# Mutating a nanobody against ferrous iron transport protein A

Our target is ferrous iron transport protein A.

Target sequence: MPLSMVEEGEPKTIVKVGGKEEVRKFLENLGFVDGTVVTVVSSLGGNMILKVKDSRVALGRDMASKIQVA

Starting nanobody, numbered sequentially along the chain: QVQLVESGGGLVQAGGSLRLSCAASRSTSSILLMGWYRQAPGKQRELVADILSYGRTKYADSVKGRFTIARDNAKNTAYLQMNSLKPEDTAVYYCNAIPGGPVSRELWGQGTQVTVSS

Backbone model:
């Protein structure tokens, strides 16, 4: 399931981070790695605020769609 | 490089008022969320109030009716009006902001001491 389709407050586990290598590595440095729990804090039109590990990150929806969760 | 510039705070007697300000300077994008957390000695950091760019607000139950958060999107500035202050409001207040963009991390201010004497 793409992260961009997840509703607010529902914790999910990252299964795969897609996209080009440079984007994948950048997201991994922010904590978006397989097995990490992510929660959608808020969805704001073209942006999502996500809690990952001990911090919050905003992603554009197109970038969030490249992250598969279960 | 977005910077959070905090102002306000200080010492006030119980029942008094203070107004905190936090400006997100040098931002080229809108700020999605702005707000304050606070931390008293020996306690965990807790949300006080936040406000989304389209105006939805959240407040901790302990401050509802006494504190009001507002923002000026043109200035990327948030304001926390704190009325009817109590000694239990004594804490360091940290501005928090989440800029927009393709990818961004949340930002934290250096903190502002608020001390409410009885």
């Amino acid at each position: 399931m793409p992260l961009s389709m997840v509703e607010e407050g529902e914790p999910k586990t990252i299964v795969k981070v897609g996209g080009k290598e440079e984007v994948r590595k950048f997201l991994e440095n922010l904590g978006f790695v397989d097995g990490t729990v992510v929660t959608v804090v808020s969805s704001l039109g073209g942006n999502m605020i996500l809690k990952v590990k001990d911090s919050r990150v905003a992603l554009g929806r197109d970038m969030a769609s490249k992250i598969q969760v279960a | 490089q977005v910077q959070l510039v905090e102002s306000g705070g200080g010492l006030v007697q119980a029942g008094g008022s203070l107004r905190l300000s936090c400006a997100a300077s040098r931002s080229t994008s809108s700020i999605l969320l702005m707000g304050w957390y606070r931390q008293a000695p020996g306690k965990q950091r807790e949300l006080v109030a936040d406000i989304l760019s389209y105006g939805r607000t959240k407040y901790a139950d302990s401050v509802k009716g006494r504190f009001t958060i507002a923002r000026d999107n043109a200035k990327n500035t948030a304001y926390l009006q704190m009325n009817s202050l109590k000694p239990e409001d004594t804490a360091v207040y940290y501005c928090n902001a989440i800029p927009g963009g393709p990818v961004s991390r949340e930002l934290w201010g250096q903190g502002t001491q608020v001390t409410v004497s009885s």

Every structure and every change in binding here is a prediction rather than a measurement.

## 1. N96H and G101A

If the binder takes on N96H and G101A, both in CDR3, its engagement with the target is predicted to be severely impaired. Binder N96 hydrogen-bonds to target R56, which histidine only grazes. Alanine at 101 gives up glycine's light contact with target N47, L59 and G60. We can't separate these effects, and the starting design remains the parent.

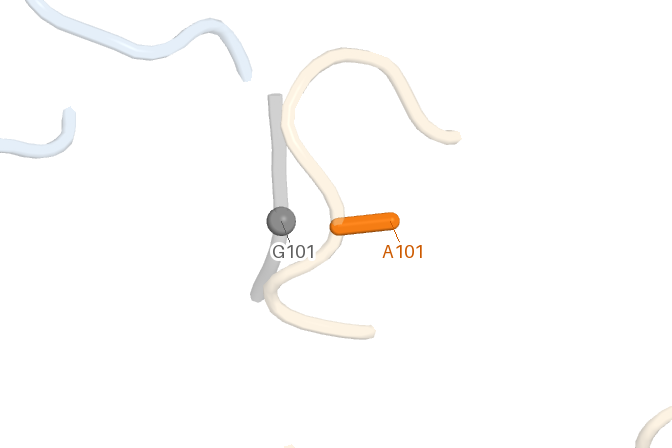
G101A, with the old residue in gray and the new in orange; target residues, otherwise blue, are too distant to appear. Here and below, any dashes link polar atoms that lie close in one sampled model; the text follows the consensus of the predictions, so the two can differ.

## 2. D50E and S53L

Here we examine D50E and S53L in CDR2, and predicted binding is enhanced. Binder D50 has no lasting contact, but glutamate, one carbon longer, forms a salt bridge with target R56. Position 53 engages nothing either way. Binder L33 also settles against target R56, I98 meets target A58, and G101's backbone hydrogen-bonds to target N47. The salt bridge is a plausible cause, though neither mutation is tested alone. Both go forward.

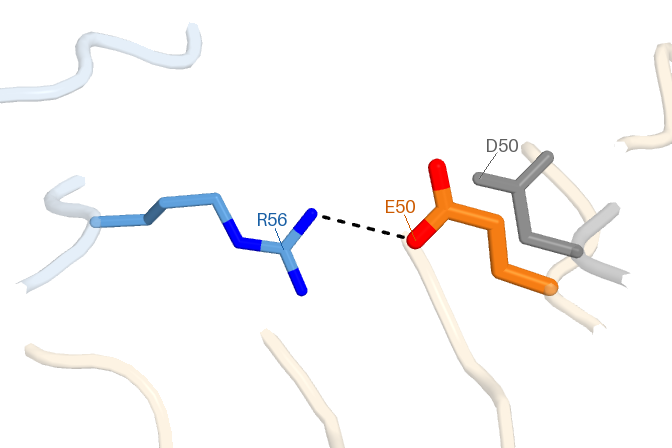
D50E beside target R56.

## 3. G101R

For G101R in CDR3, the predicted binding outlook is negative. The parent's glycine makes backbone hydrogen bonds with target N47 and G60, while arginine holds no stable contact. Glycine allows tight approaches and unusual backbone angles, so a side chain may simply not fit this turn. We keep the parent.

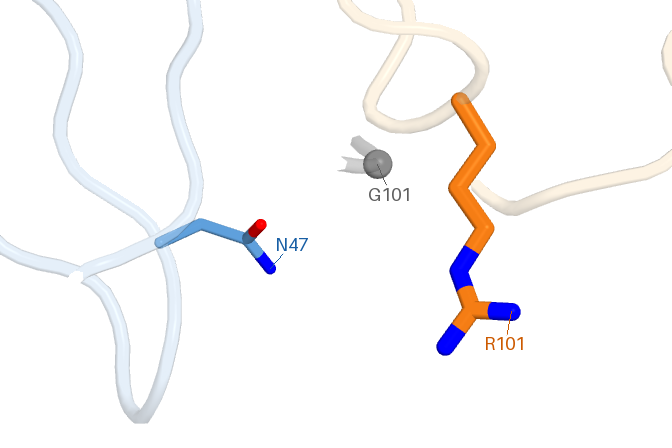
G101R with target N47.

## 4. E106L

Here E106L in CDR3 sharply lowers modelled binding. Binder E106 lies against target S55 and R56, forming a salt bridge with that arginine and hydrogen bonds to its backbone. Leucine retains only the backbone-to-backbone bond. Target R56 also loses binder L33 and N96, and ends up near the like charge of binder K58. The glutamate seems to organize this whole region, and it stays.

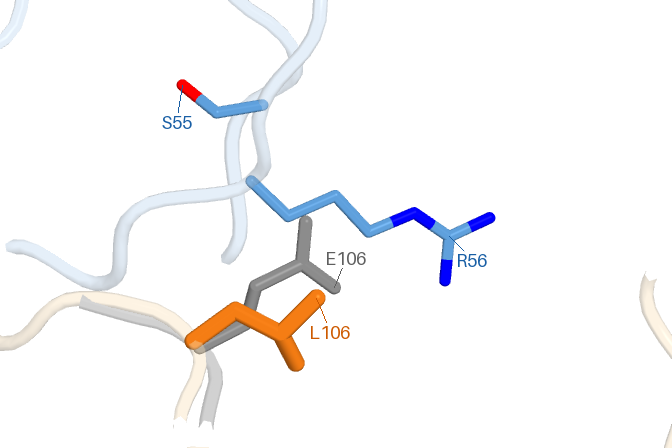
E106L next to target S55 and R56.

## 5. G101N

With G101N, we expect the binder's engagement to be impaired. Asparagine merely brushes target N47, and the backbone bonds to target N47 and G60 disappear. A new contact between binder V103 and target L30 doesn't make up the difference. Even a modest polar side chain appears to disturb the turn, so we keep glycine.

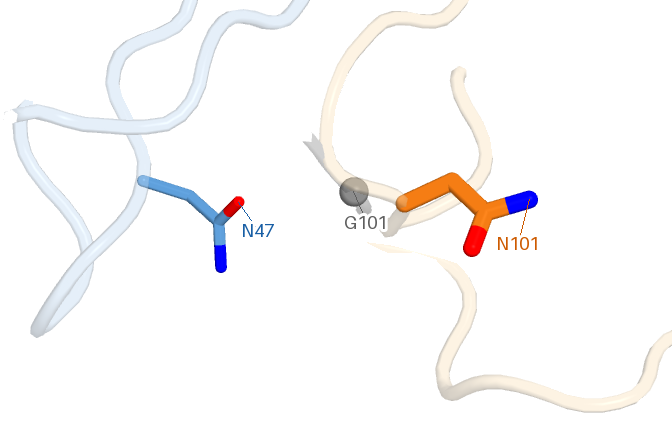
G101N near target N47.

## 6. L33F, N96I and S104Y

Now we examine L33F in CDR1 with N96I and S104Y in CDR3, and predicted binding is greatly diminished. In the parent, L33 rests on target I49 and R56, N96 hydrogen-bonds to target R56, and S104 pairs with the backbone of target A58. This candidate can't be placed reliably on the target, so we have no new contacts to interpret. We set it aside.

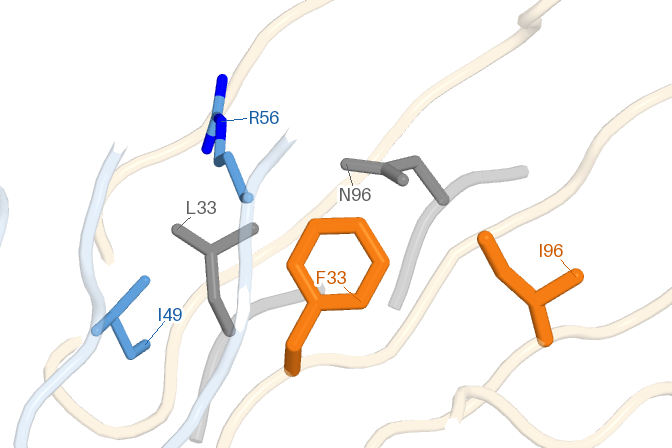
L33F and N96I, with target I49 and R56.

## 7. L52V and Y54K

For L52V and Y54K in CDR2, the computed binding outlook is unfavorable. Valine at 52 sits against target L44, where leucine only skims target S42, L44 and I49. But lysine at 54 abandons the tyrosine's contact with target L44. A flexible, charged side chain may cover that leucine poorly, although either mutation could be responsible. The parent stands.

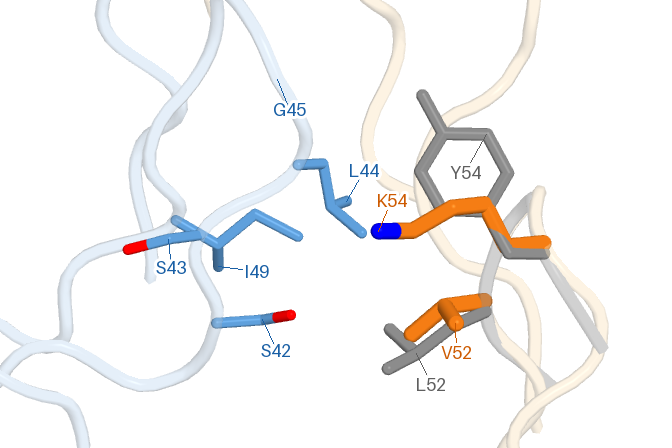
L52V and Y54K around target S42, S43, L44, G45 and I49.

## 8. I98P and E106I

Here I98P and E106I in CDR3 lower predicted binding steeply. The parent's I98 fits against target I49, R56 and A58, and its E106 forms a salt bridge with target R56. No trustworthy arrangement emerges for the candidate. Proline could distort the backbone, and isoleucine can't pair with a charge, but that is inference from chemistry. Neither mutation is kept.

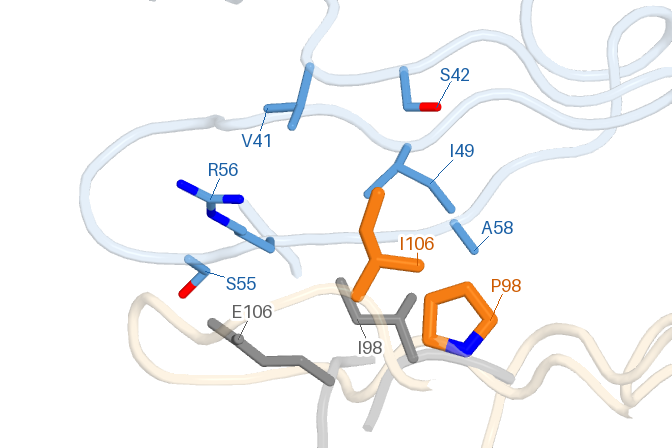
I98P and E106I among target residues including I49, S55, R56 and A58.

## 9. L32T, G100L and P102I

If the binder takes on L32T, G100L and P102I, its engagement is expected to suffer badly. In CDR1, L32 covers target L44, N47 and I49, whereas the smaller threonine keeps only I49. In CDR3, L100 leans more fully on target N47, but I102 loses proline's backbone bond to target G60. Binder Y54, I98 and G101 shed contacts too, suggesting a broadly disturbed fit. We stay with the parent.

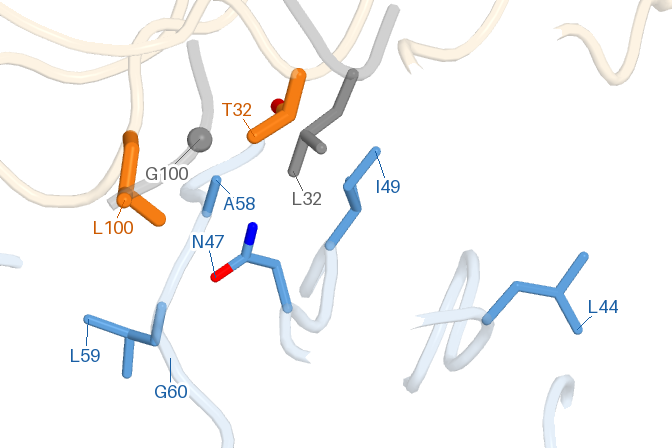
L32T and G100L facing target L44, N47, I49, A58, L59 and G60.

## 10. Y54D, G100A and S104Y

Next we examine Y54D in CDR2 with G100A and S104Y in CDR3, and computed binding is enhanced. Each position does what it did before: D54 contacts target L44, A100 grazes target N47, and Y104 pairs with the backbone of target A58. The binder's own R56 gains a hydrogen bond to the backbone of target S43, which may help. The contacts don't tell us which mutation matters, and all three enter the new parent.

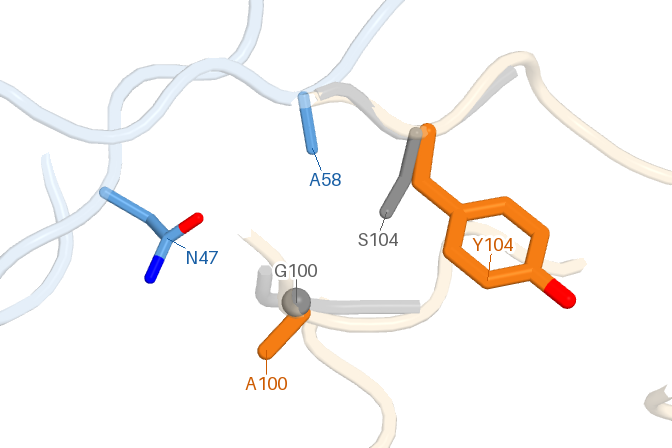
S104Y and G100A, with target N47 and A58.

## 11. L33Q, I98V and R105Q

For L33Q, I98V and R105Q, the modelled binding outlook is negative. Binder Q33 keeps target I49, and V98 keeps target I49 and A58, but both let go of target R56. In CDR3, Q105 retains contact with target L30 and adds a hydrogen bond to target S55. Thinner packing around target R56 may outweigh that gain. The parent is unchanged.

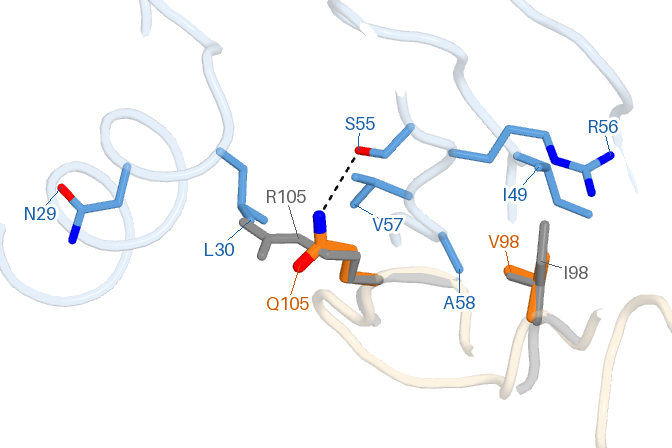
R105Q and I98V, with target residues including L30, I49, S55, R56 and A58.

## 12. R56M and P102M

Here the binder mutations R56M and P102M greatly lower expected binding. The parent's R56, in CDR2, makes a salt bridge with target E8 and a hydrogen bond to the backbone of target S43; methionine makes neither. Binder M102 keeps the backbone bond to target G60 and adds contact with target M63. The lost polar contacts are the likelier cause, though losing proline's rigidity could matter too. We drop both mutations.

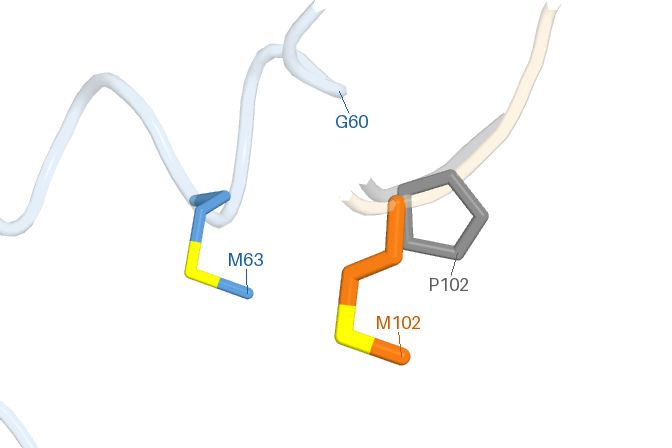
P102M beside target G60 and M63.

## 13. L52T, R105S and E106Q

If we introduce L52T, R105S and E106Q, predicted engagement is severely impaired. The parent's L52 touches target L44, its R105 touches target L30, and its E106 pairs with target R56. The candidate's position is too uncertain to read contacts from. Glutamine keeps glutamate's shape without its charge, so the result agrees with E106L, but the other mutations may contribute. We retain the parent.

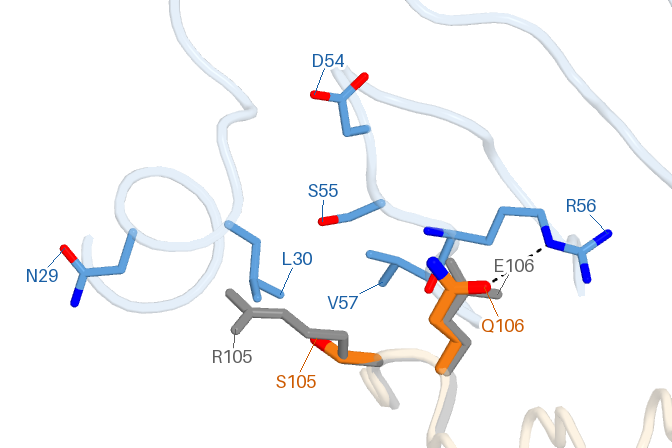
E106Q and R105S, with target residues including N29, L30, S55 and R56.

## 14. P99L

Here we examine P99L in CDR3, and modelled binding is much diminished. Both proline and leucine make only glancing contact with target A58. The difference appears further along the loop, where binder G101 loses its backbone bonds to target N47 and G60. Proline probably holds the loop in shape, and we keep it.

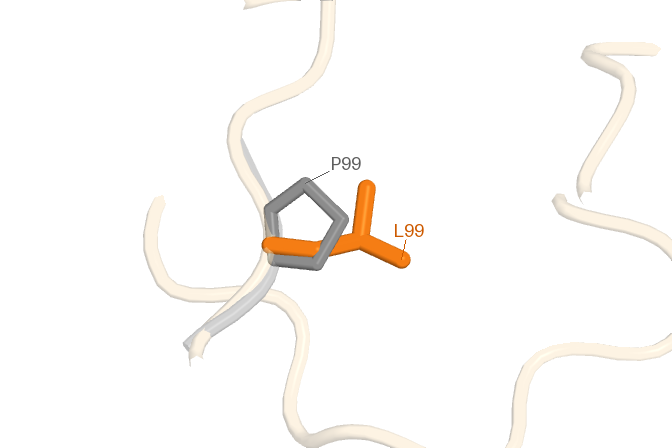
P99L, with no target residue near enough to draw.

## 15. L52T, R56L and G101R

For L52T, R56L and G101R, the predicted binding outlook is strongly negative. Binder T52 still meets target L44, but L56 loses target E8 and S43, and R101 loses target N47 and G60. Binder L32 and D54 give up packing as well, while Y104 gains target F26 and L30. G101R is unfavorable alone, and the CDR2 mutations seem to compound it. None goes forward.

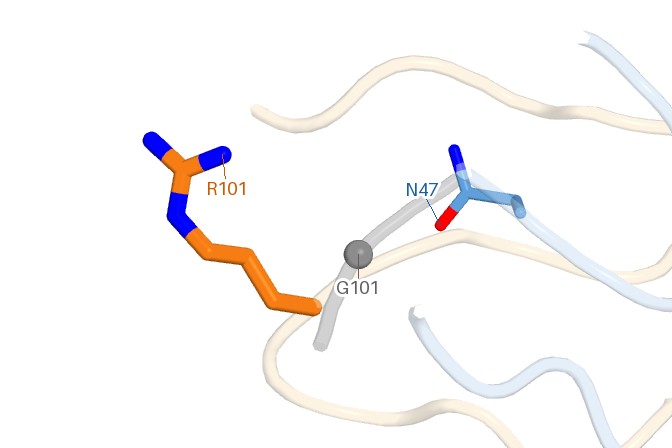
G101R alongside target N47.

## 16. L52R, R56K and P102Y

Here L52R, R56K and P102Y lower computed binding. Binder R52 maintains contact with target L44. Binder Y102 keeps its backbone bond to target G60, spreads over target V23, D62 and M63, and hydrogen-bonds to target K66, while binder V103 loses M63. Meanwhile K56, although positive, holds neither target E8 nor S43. Perhaps that position needs arginine's reach and broad hydrogen-bonding tip. The parent stays.

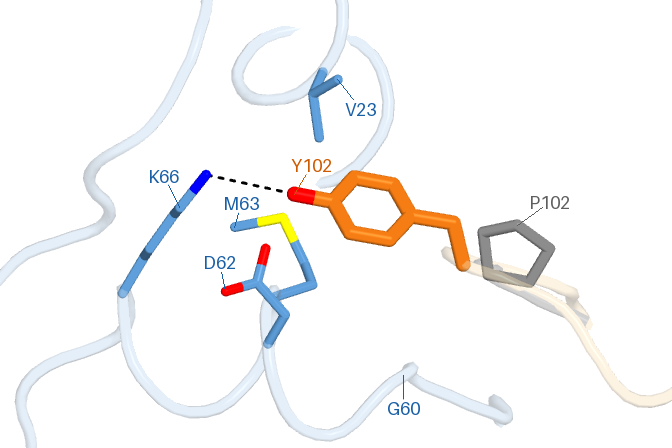
P102Y amid target V23, G60, D62, M63 and K66.

## 17. P99A

If the binder takes on P99A, we expect its engagement to be heavily impaired. Alanine, like proline, just brushes target A58, yet binder G101 loses its backbone bond to target G60. With a small replacement faring as poorly as leucine, lost backbone constraint is a better explanation than crowding. We keep P99.

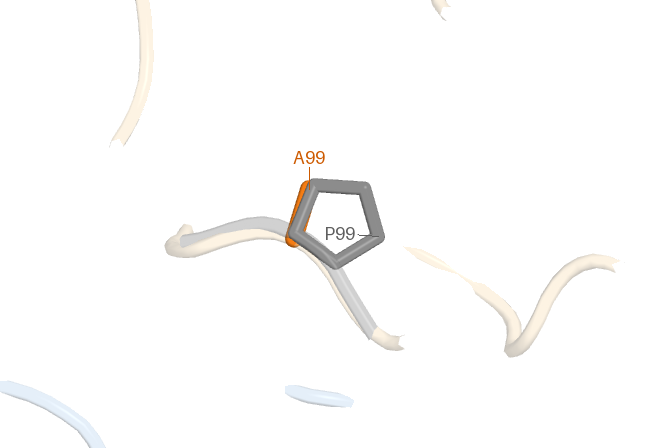
P99A, with no target residue within drawing distance.

## 18. L33D

Now we examine L33D in CDR1, and predicted binding is essentially unaffected. Leucine lies against target I49 and R56; aspartate exchanges that packing for a salt bridge with the same arginine. The two kinds of interaction appear roughly to balance. Without a clear gain, the parent keeps leucine.

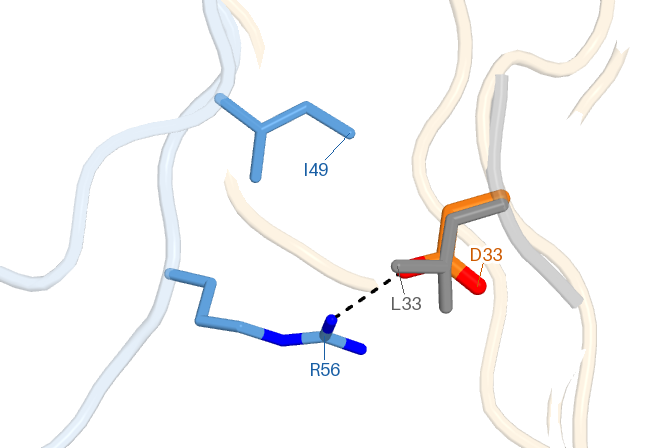
L33D with target I49 and R56.

## 19. V103P

For V103P in CDR3, the predicted binding outlook is positive. Valine nestles against target F26, L59 and M63, while proline only skims target L30. But look at its neighbors: binder Y104 now lies on target F26 and L30, and R105 hydrogen-bonds to the backbone of target N29. Binder L32 loses target L44, and G101 loses its bonds to target N47 and G60, so those bonds are dispensable in this arrangement. Proline plausibly reshapes the loop, letting tyrosine cover the hydrophobic patch. We carry it forward.

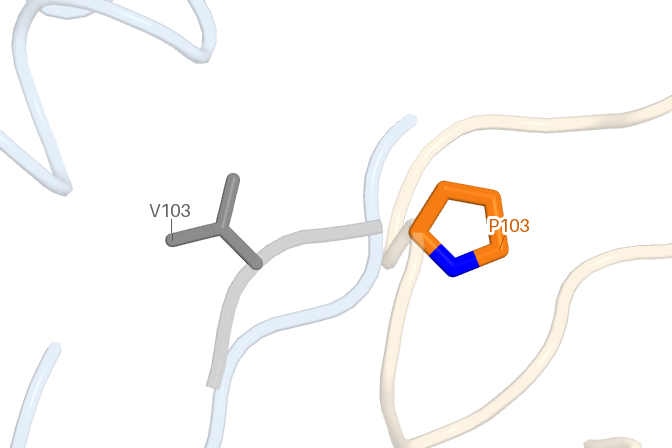
V103P, with the old binder laid onto the new pose and no target residue close enough to show.

## What this target wants

The best design overall carries D50E, S53L, Y54D, G100A, V103P and S104Y. Its interface is confidently modelled, and it is predicted to bind far better than the start.

Final sequence: QVQLVESGGGLVQAGGSLRLSCAASRSTSSILLMGWYRQAPGKQRELVAEILLDGRTKYADSVKGRFTIARDNAKNTAYLQMNSLKPEDTAVYYCNAIPAGPPYRELWGQGTQVTVSS

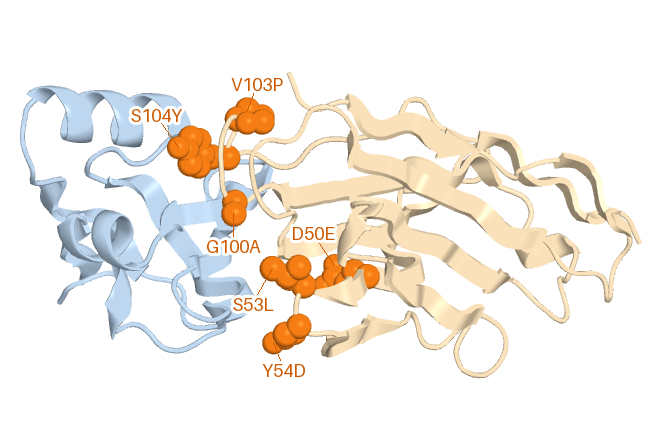
The whole final complex, with the target pale blue, the binder pale orange and the side chains that differ from the start as orange spheres.

So what do the predictions favor? Above all, they favor surrounding target R56. Binder E106 and E50 supply negative charge, N96 supplies a hydrogen bond, and L33 and I98 provide hydrophobic packing. At binder position 33, aspartate serves about as well.

They also favor covering target L44, I49 and A58 with aliphatic side chains, from binder L32, L52 and I98. On the target's helix, the binder's aromatic Y104 covers F26 and L30, with binder R105 alongside. Arginine looks preferable at binder position 56, where it reaches the backbone of target S43, though it is never mutated alone.

Finally, they favor a well-shaped CDR3, with proline at 99 and 103, glycine at 101, and the backbones of 104 and 106 paired with the target's strand. They argue against removing the charge at binder 106, replacing P99 or adding a side chain at 101. And they warn us against judging a residue only by what it touches, because one that hardly meets the target may be positioning those that do.